Reshaping a nanobody against a Kofleriaceae lipocalin

A phenylalanine on one strand of the target lies at the heart of this site, with the nanobody's loops and framework gathered around it. The target is a lipocalin family protein from a Kofleriaceae bacterium, and the sequence used may be just one domain of it. All structures and binding outcomes here are computer predictions, not measurements.

Target: MSRLVRFAVAAALTPLALTAAACGDDPSPLLGVWQVTAHTANPAGCDAEGPAVAEPPFIKFIEGEFFGQEFVERVDCTSATMCDEGGNLFGELYTEDIPNGLRSSIYASSGDSTACVLSGSRADATIVNGVLRIEKRSYASGTLAGVTCEPETAEAMLATLPCVELEVTTGTKVD

Starting nanobody: DVQLVESGGGLVQPGGSLRLSCAASESISGWYRLAWYRQGPGEQRELVAVIFGNGITFYADSVKGRFTISRDNAKNMVYLLMSNLRPEDTAVYYCNRLHGEPWGQGTQVTVSS

Residues are numbered sequentially along each chain, not by an antibody scheme. The central phenylalanine is the target's Phe66, which meets the binder's Leu47, Val50, Phe52, Phe58 and Leu98. The target's Phe67, Phe71 and Leu93 extend this hydrophobic surface, beside the acidic Glu73 and a loop that includes Gly86 to Gly91. Each mutant is made from the running best and compared with it.

The first mutant combines F58H and Y59V in the binder's CDR2. Phe58 rests against the target's Phe66, Phe67, Gln69, Phe71 and Leu93, while Tyr59 only grazes Phe67 and Gln69. The pair scores below the starting design, and no reliable pose emerges. A smaller, more polar ring probably suits this oily patch less well, though the valine may share the blame.

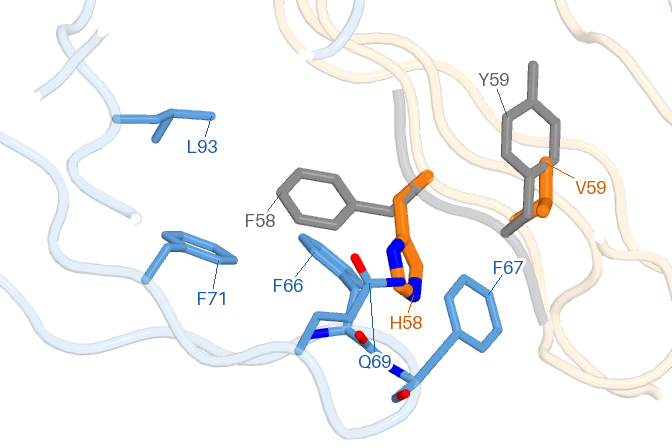
F58H and Y59V overlaid on the earlier pose by target Phe66, Phe67 and Phe71, with old side chains gray, new ones orange and target residues blue. Dashes in these pictures mark polar contacts in a single prediction; the discussion ignores those that don't recur across predictions.

Y59Q changes that lightly engaged tyrosine alone. The substitution is predicted to be neutral and is not kept. Gln59 forms a hydrogen bond through its backbone to the target's Gln69, and the tyrosine ring appears dispensable.

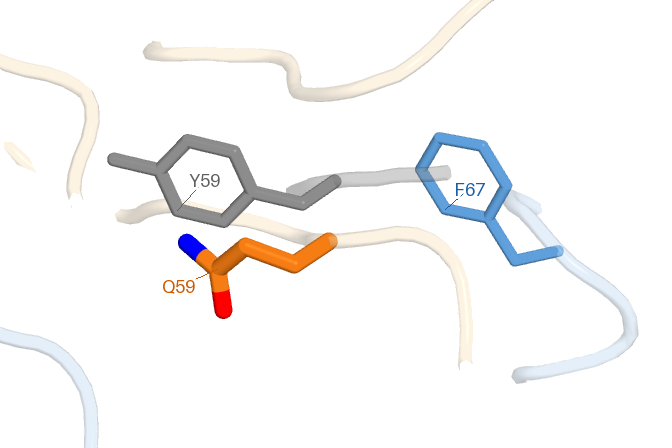
Y59Q beside target Phe67.

V50E and G55D bring two acids into CDR2, where Val50 touches the target's Phe66 and Gly55 brushes its Phe7. This mutant ranks lower and has no dependable pose. Burying a carboxylate against an aromatic ring is usually costly, but the two effects cannot be separated.

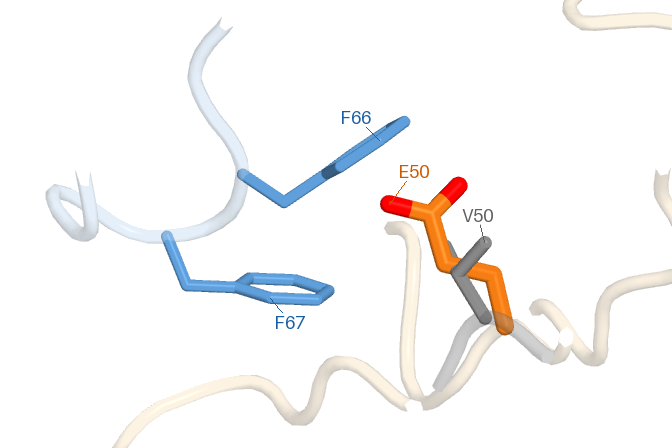
V50E overlaid on the earlier pose, with target Phe66 and Phe67.

Next, W31L replaces a CDR1 tryptophan that skims the target's Leu89, and F58T replaces the ring lying in the phenylalanine cluster. Together they are predicted to destabilize the complex, leaving its arrangement uncertain. Threonine could cover little of that cluster, so the lost ring is a plausible cause, although again it is not changed alone.

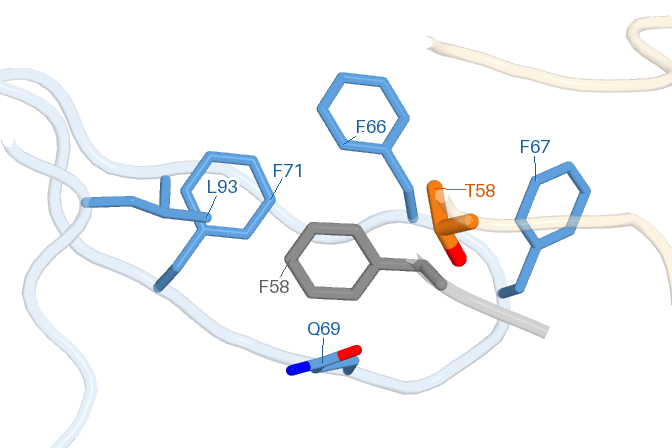
F58T among target Phe66, Phe67, Gln69, Phe71 and Leu93.

Y32E alters a CDR1 tyrosine that hydrogen bonds to the target's Glu73 and leans on that residue, Asn88 and Leu89. The mutant scores about level with the starting design, which stays the running best. Glu32 lies against the target's Gly86 and Asn88, its charge close to the like charge of Glu73. That even this is tolerated suggests the tyrosine's hydrogen bond is worth little.

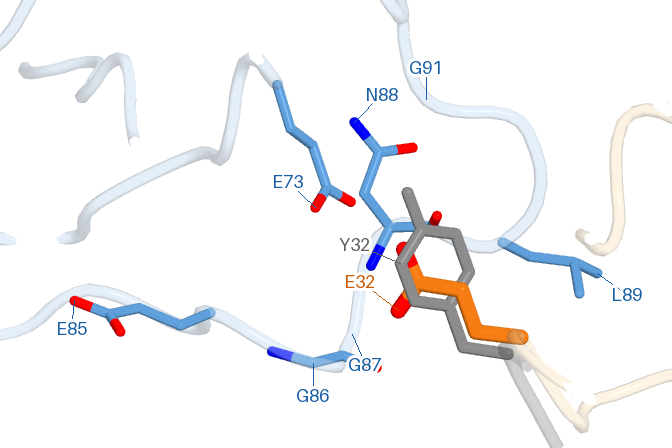
Y32E near target Glu73, Gly86, Asn88 and Leu89.

I56W enlarges a CDR2 side chain that sits on the target's Leu93. The prediction is deleterious, with no well-defined pose. The indole may be too bulky for the space that isoleucine fills.

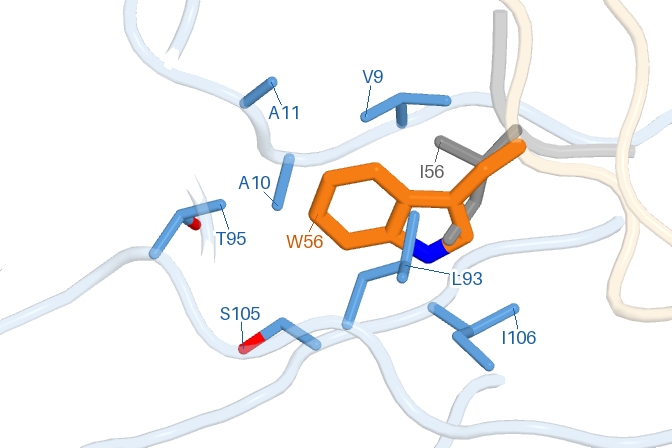
I56W with target Val9, Leu93 and Ile106.

Y32P removes the tyrosine that bonds to the target's Glu73 and rests on Asn88 and Leu89. It scores above the starting design and becomes the running best. Pro32 makes only light contact with the target's Gly86 to Leu89, so contacts do not explain the gain. Proline restricts the backbone, and may hold CDR1 in a suitable shape in a way that neither tyrosine nor glutamate does.

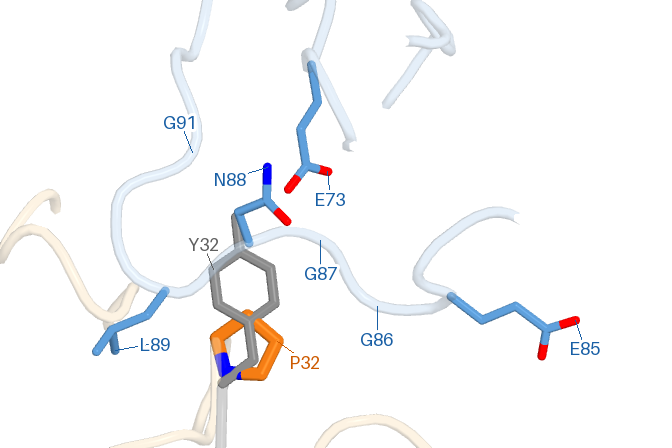
Y32P beside target Glu73 and the loop from Gly86 to Leu89.

R33N is paired with G55M. In the running best, Arg33 of CDR1 forms a salt bridge with the target's Glu73 and a hydrogen bond to the backbone of its Gly86, while Gly55 has no lasting contact. The mutant ranks far lower and yields no trustworthy pose. Short, uncharged asparagine cannot make the salt bridge, though losing glycine's flexibility could also matter.

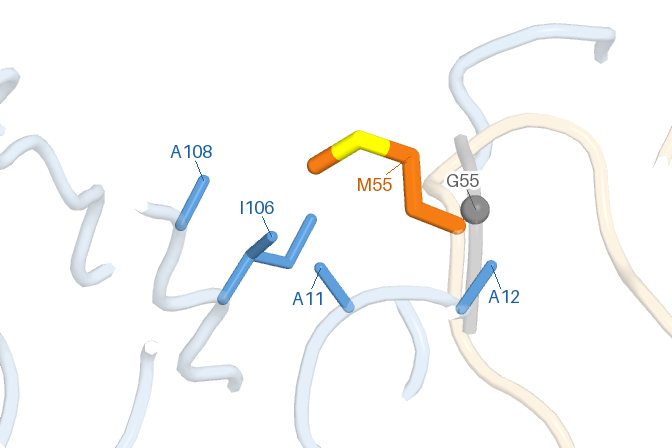
G55M overlaid on the earlier pose, near target Ala11, Ala12, Ile106 and Ala108.

T57F changes a CDR2 threonine that touched the target's Val9 at the start but now has no steady partner. It scores below the running best. The new ring merely grazes the target's Phe7, and the contacts offer no clear reason for the decline.

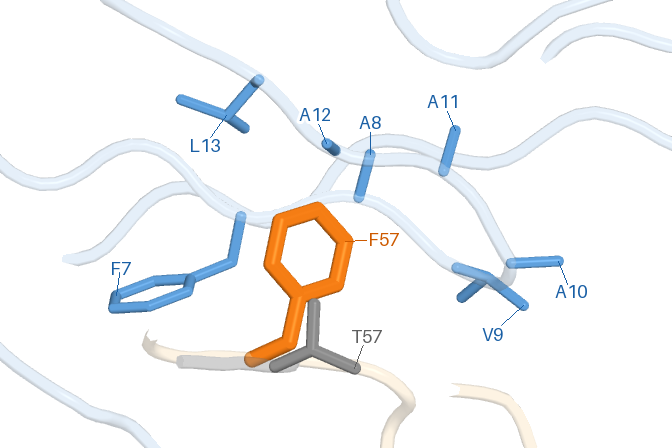
T57F along the target stretch from Phe7 to Leu13.

I51Y and Y59N come together in CDR2. Ile51 makes no consistent target contact, and Tyr59 lightly touches the target's Phe67 and Gln69. The combination is predicted to be strongly deleterious, and its pose is unresolved. Lost contacts hardly account for this. Position 51 usually points into a nanobody's own fold, so a tyrosine there might distort the loop.

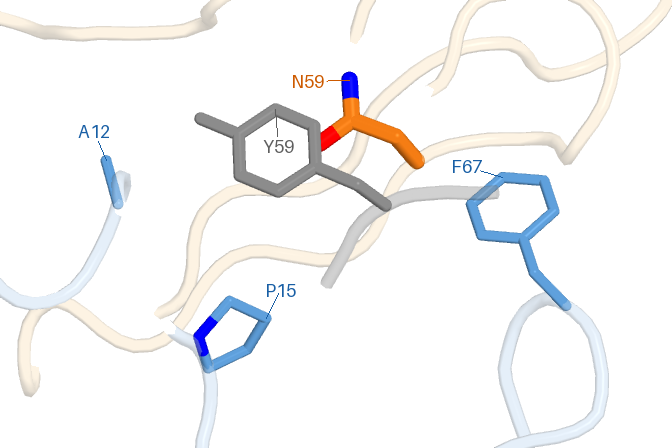
Y59N with target Ala12, Pro15 and Phe67.

R33K swaps one basic residue for another at the position that links to the target's Glu73 and Gly86. The substitution is predicted to be beneficial and is carried forward with Y32P. Lys33 keeps both the salt bridge and the hydrogen bond. Since those links are unchanged, the advantage may lie in a slimmer charged tip that fits more easily.

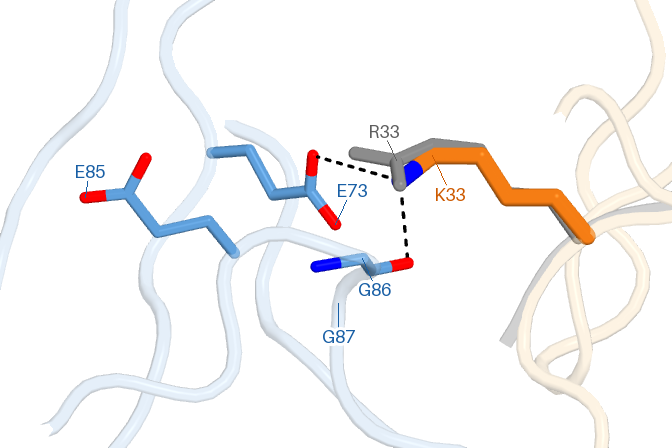
R33K with target Glu73, Glu85, Gly86 and Gly87.

N54D and I56G both fall in CDR2. Asn54 hydrogen bonds to the backbone of the target's Leu89 and Gly91 and touches Ile106, while Ile56 now rests on the target's Val9 and Leu93. The pair scores far below the running best, with no convincing pose. Either a charge beside hydrophobic residues or the removal of isoleucine's side chain could be responsible.

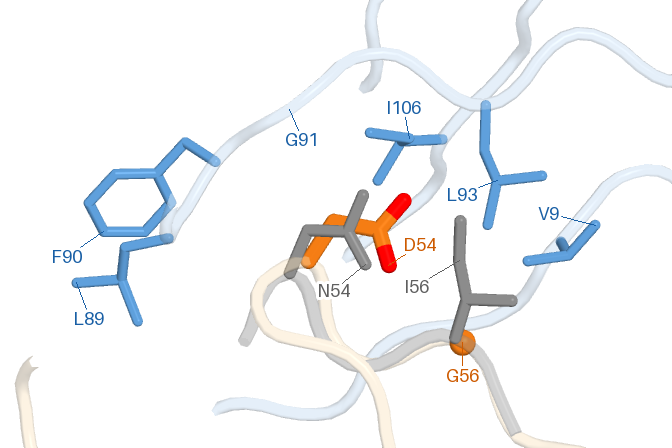
N54D and I56G overlaid on the earlier pose, with target Val9, Leu89, Gly91, Leu93 and Ile106.

W31I and N54Y replace the tryptophan at the edge of the target's Leu89 and the asparagine bonded to the target's loop backbone. This mutant ranks far higher, and both substitutions join the running best. Ile31 still only skims Leu89. Tyr54 gives up the hydrogen bonds and spreads across the target's Asn88, Leu89, Gly91, Leu93 and Ile106, while the binder's Ile56 leaves Leu93 and gains the target's Phe7 and Ala8. The broader packing is a likely source of the gain, though the share due to W31I is unknown.

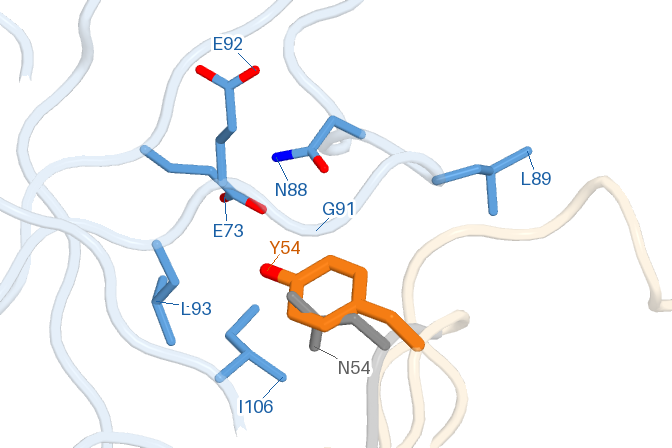
N54Y among target Asn88, Leu89, Gly91, Leu93 and Ile106.

Y54R exchanges that ring, lying between the target's loop and its Leu93 and Ile106, for a long cation. It is predicted to destabilize the complex greatly. Arg54 touches the target's Phe90 and Ile106 but comes near the like-charged Lys136. The binder's Pro32 also loses the target's Gly86, and Ile56 loses Phe7 and Ala8. Reduced packing and repulsion probably both contribute.

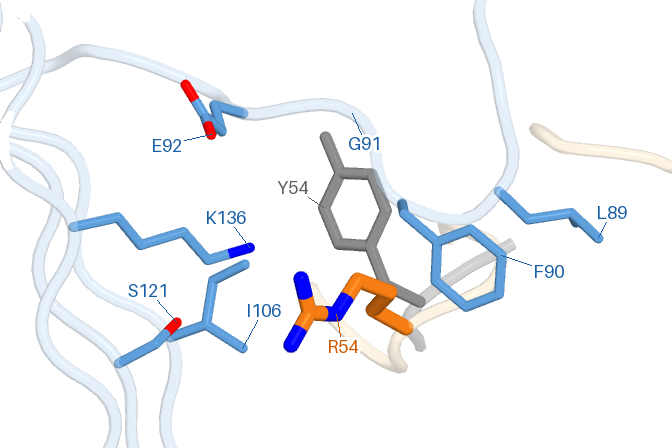
Y54R with target Phe90, Ile106 and Lys136.

K33N acts alone on the lysine, which at this stage lies against the target's Phe66 as well as bonding to Glu73 and Gly86. The mutant ranks far lower and cannot be placed with confidence. With no second substitution involved, this supports the need for a long, positively charged side chain here.

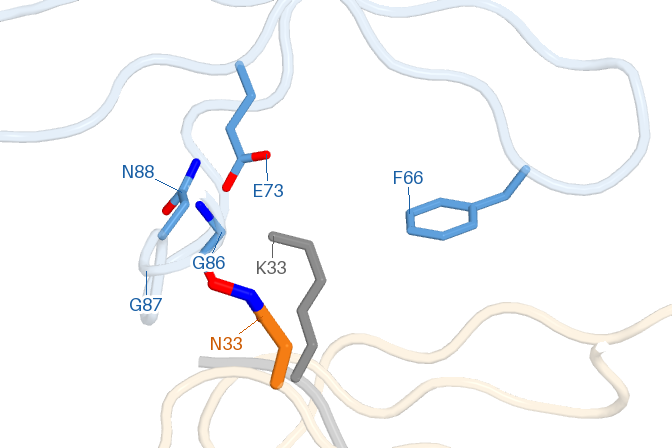
K33N near target Phe66, Glu73 and Gly86.

Y54S puts a small polar residue in place of the ring covering the target's Leu89, Leu93 and Ile106. The predicted effect is strongly deleterious. Ser54 regains the backbone hydrogen bond to the target's Leu89 and touches Phe90, and the binder's Ile56 slips from Phe7 and Ala8 back to Leu93. This resembles the arrangement with asparagine, suggesting that the bond is a poor trade for the ring.

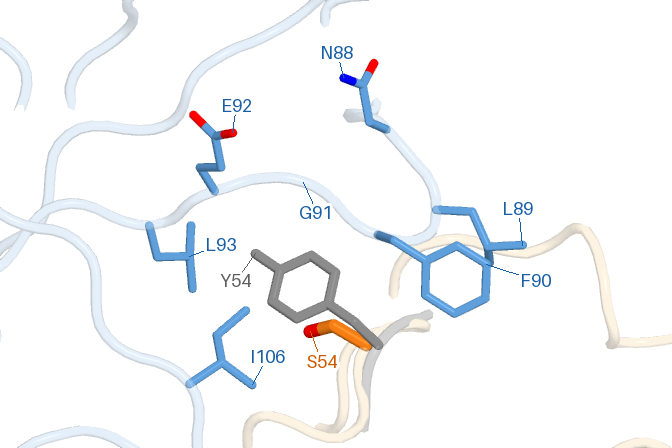
Y54S with target Leu89, Phe90, Leu93 and Ile106.

F52I replaces a CDR2 ring that contacts the target's Phe66 and Leu93. It scores far below the running best. Ile52 reaches the same partners, but the binder's Tyr54 loses the target's Gly91 and Ile106, and Ile56 trades Phe7 for Leu93. The phenylalanine thus seems to position its neighbors as well as touch the target.

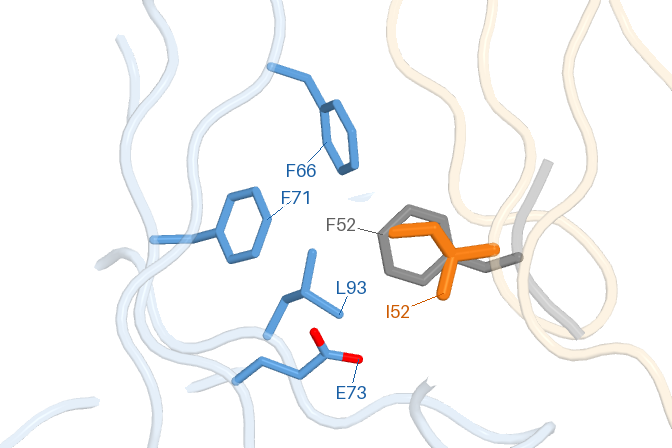
F52I with target Phe66, Phe71, Glu73 and Leu93.

The best design overall carries W31I, Y32P, R33K and N54Y. It ranks far higher than the starting nanobody, and its interface is predicted with confidence.

Final nanobody: DVQLVESGGGLVQPGGSLRLSCAASESISGIPKLAWYRQGPGEQRELVAVIFGYGITFYADSVKGRFTISRDNAKNMVYLLMSNLRPEDTAVYYCNRLHGEPWGQGTQVTVSS

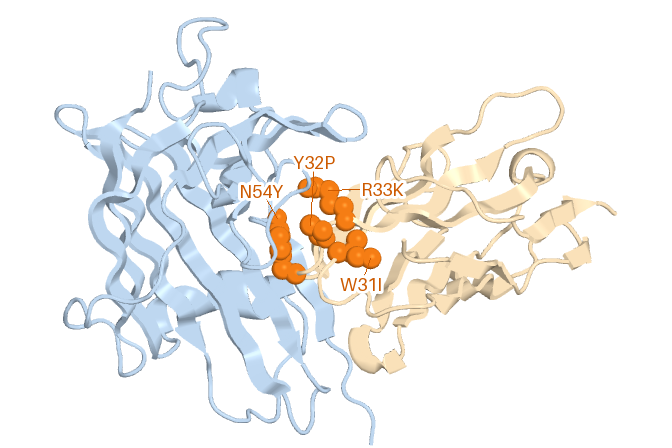
The final complex, with the target pale blue, the binder pale orange and side chains that differ from the start as orange spheres.

Against this target, the predictions favor a hydrophobic face with a well-placed positive charge. The binder's Leu47, Val50, Phe52, Phe58, Ala60 and Leu98 together cover the target's Phe66 and Phe67. An aromatic ring is favored at binder position 52, and probably at 58, which is only ever changed alongside another residue. Tyr54 spans the target's loop, Leu93 and Ile106, and a medium-sized hydrophobe such as Ile56 suits the target's Phe7 to Val9. Binder position 33 wants a base facing the target's Glu73, preferably lysine, with proline before it at 32.

The predictions disfavor a short neutral residue at binder position 33, isoleucine at 52, arginine or serine at 54, and large rings at 56 or 57. On the weaker evidence of paired substitutions, they also argue against acids in the hydrophobic face and against disturbing Ile51 or Gly55.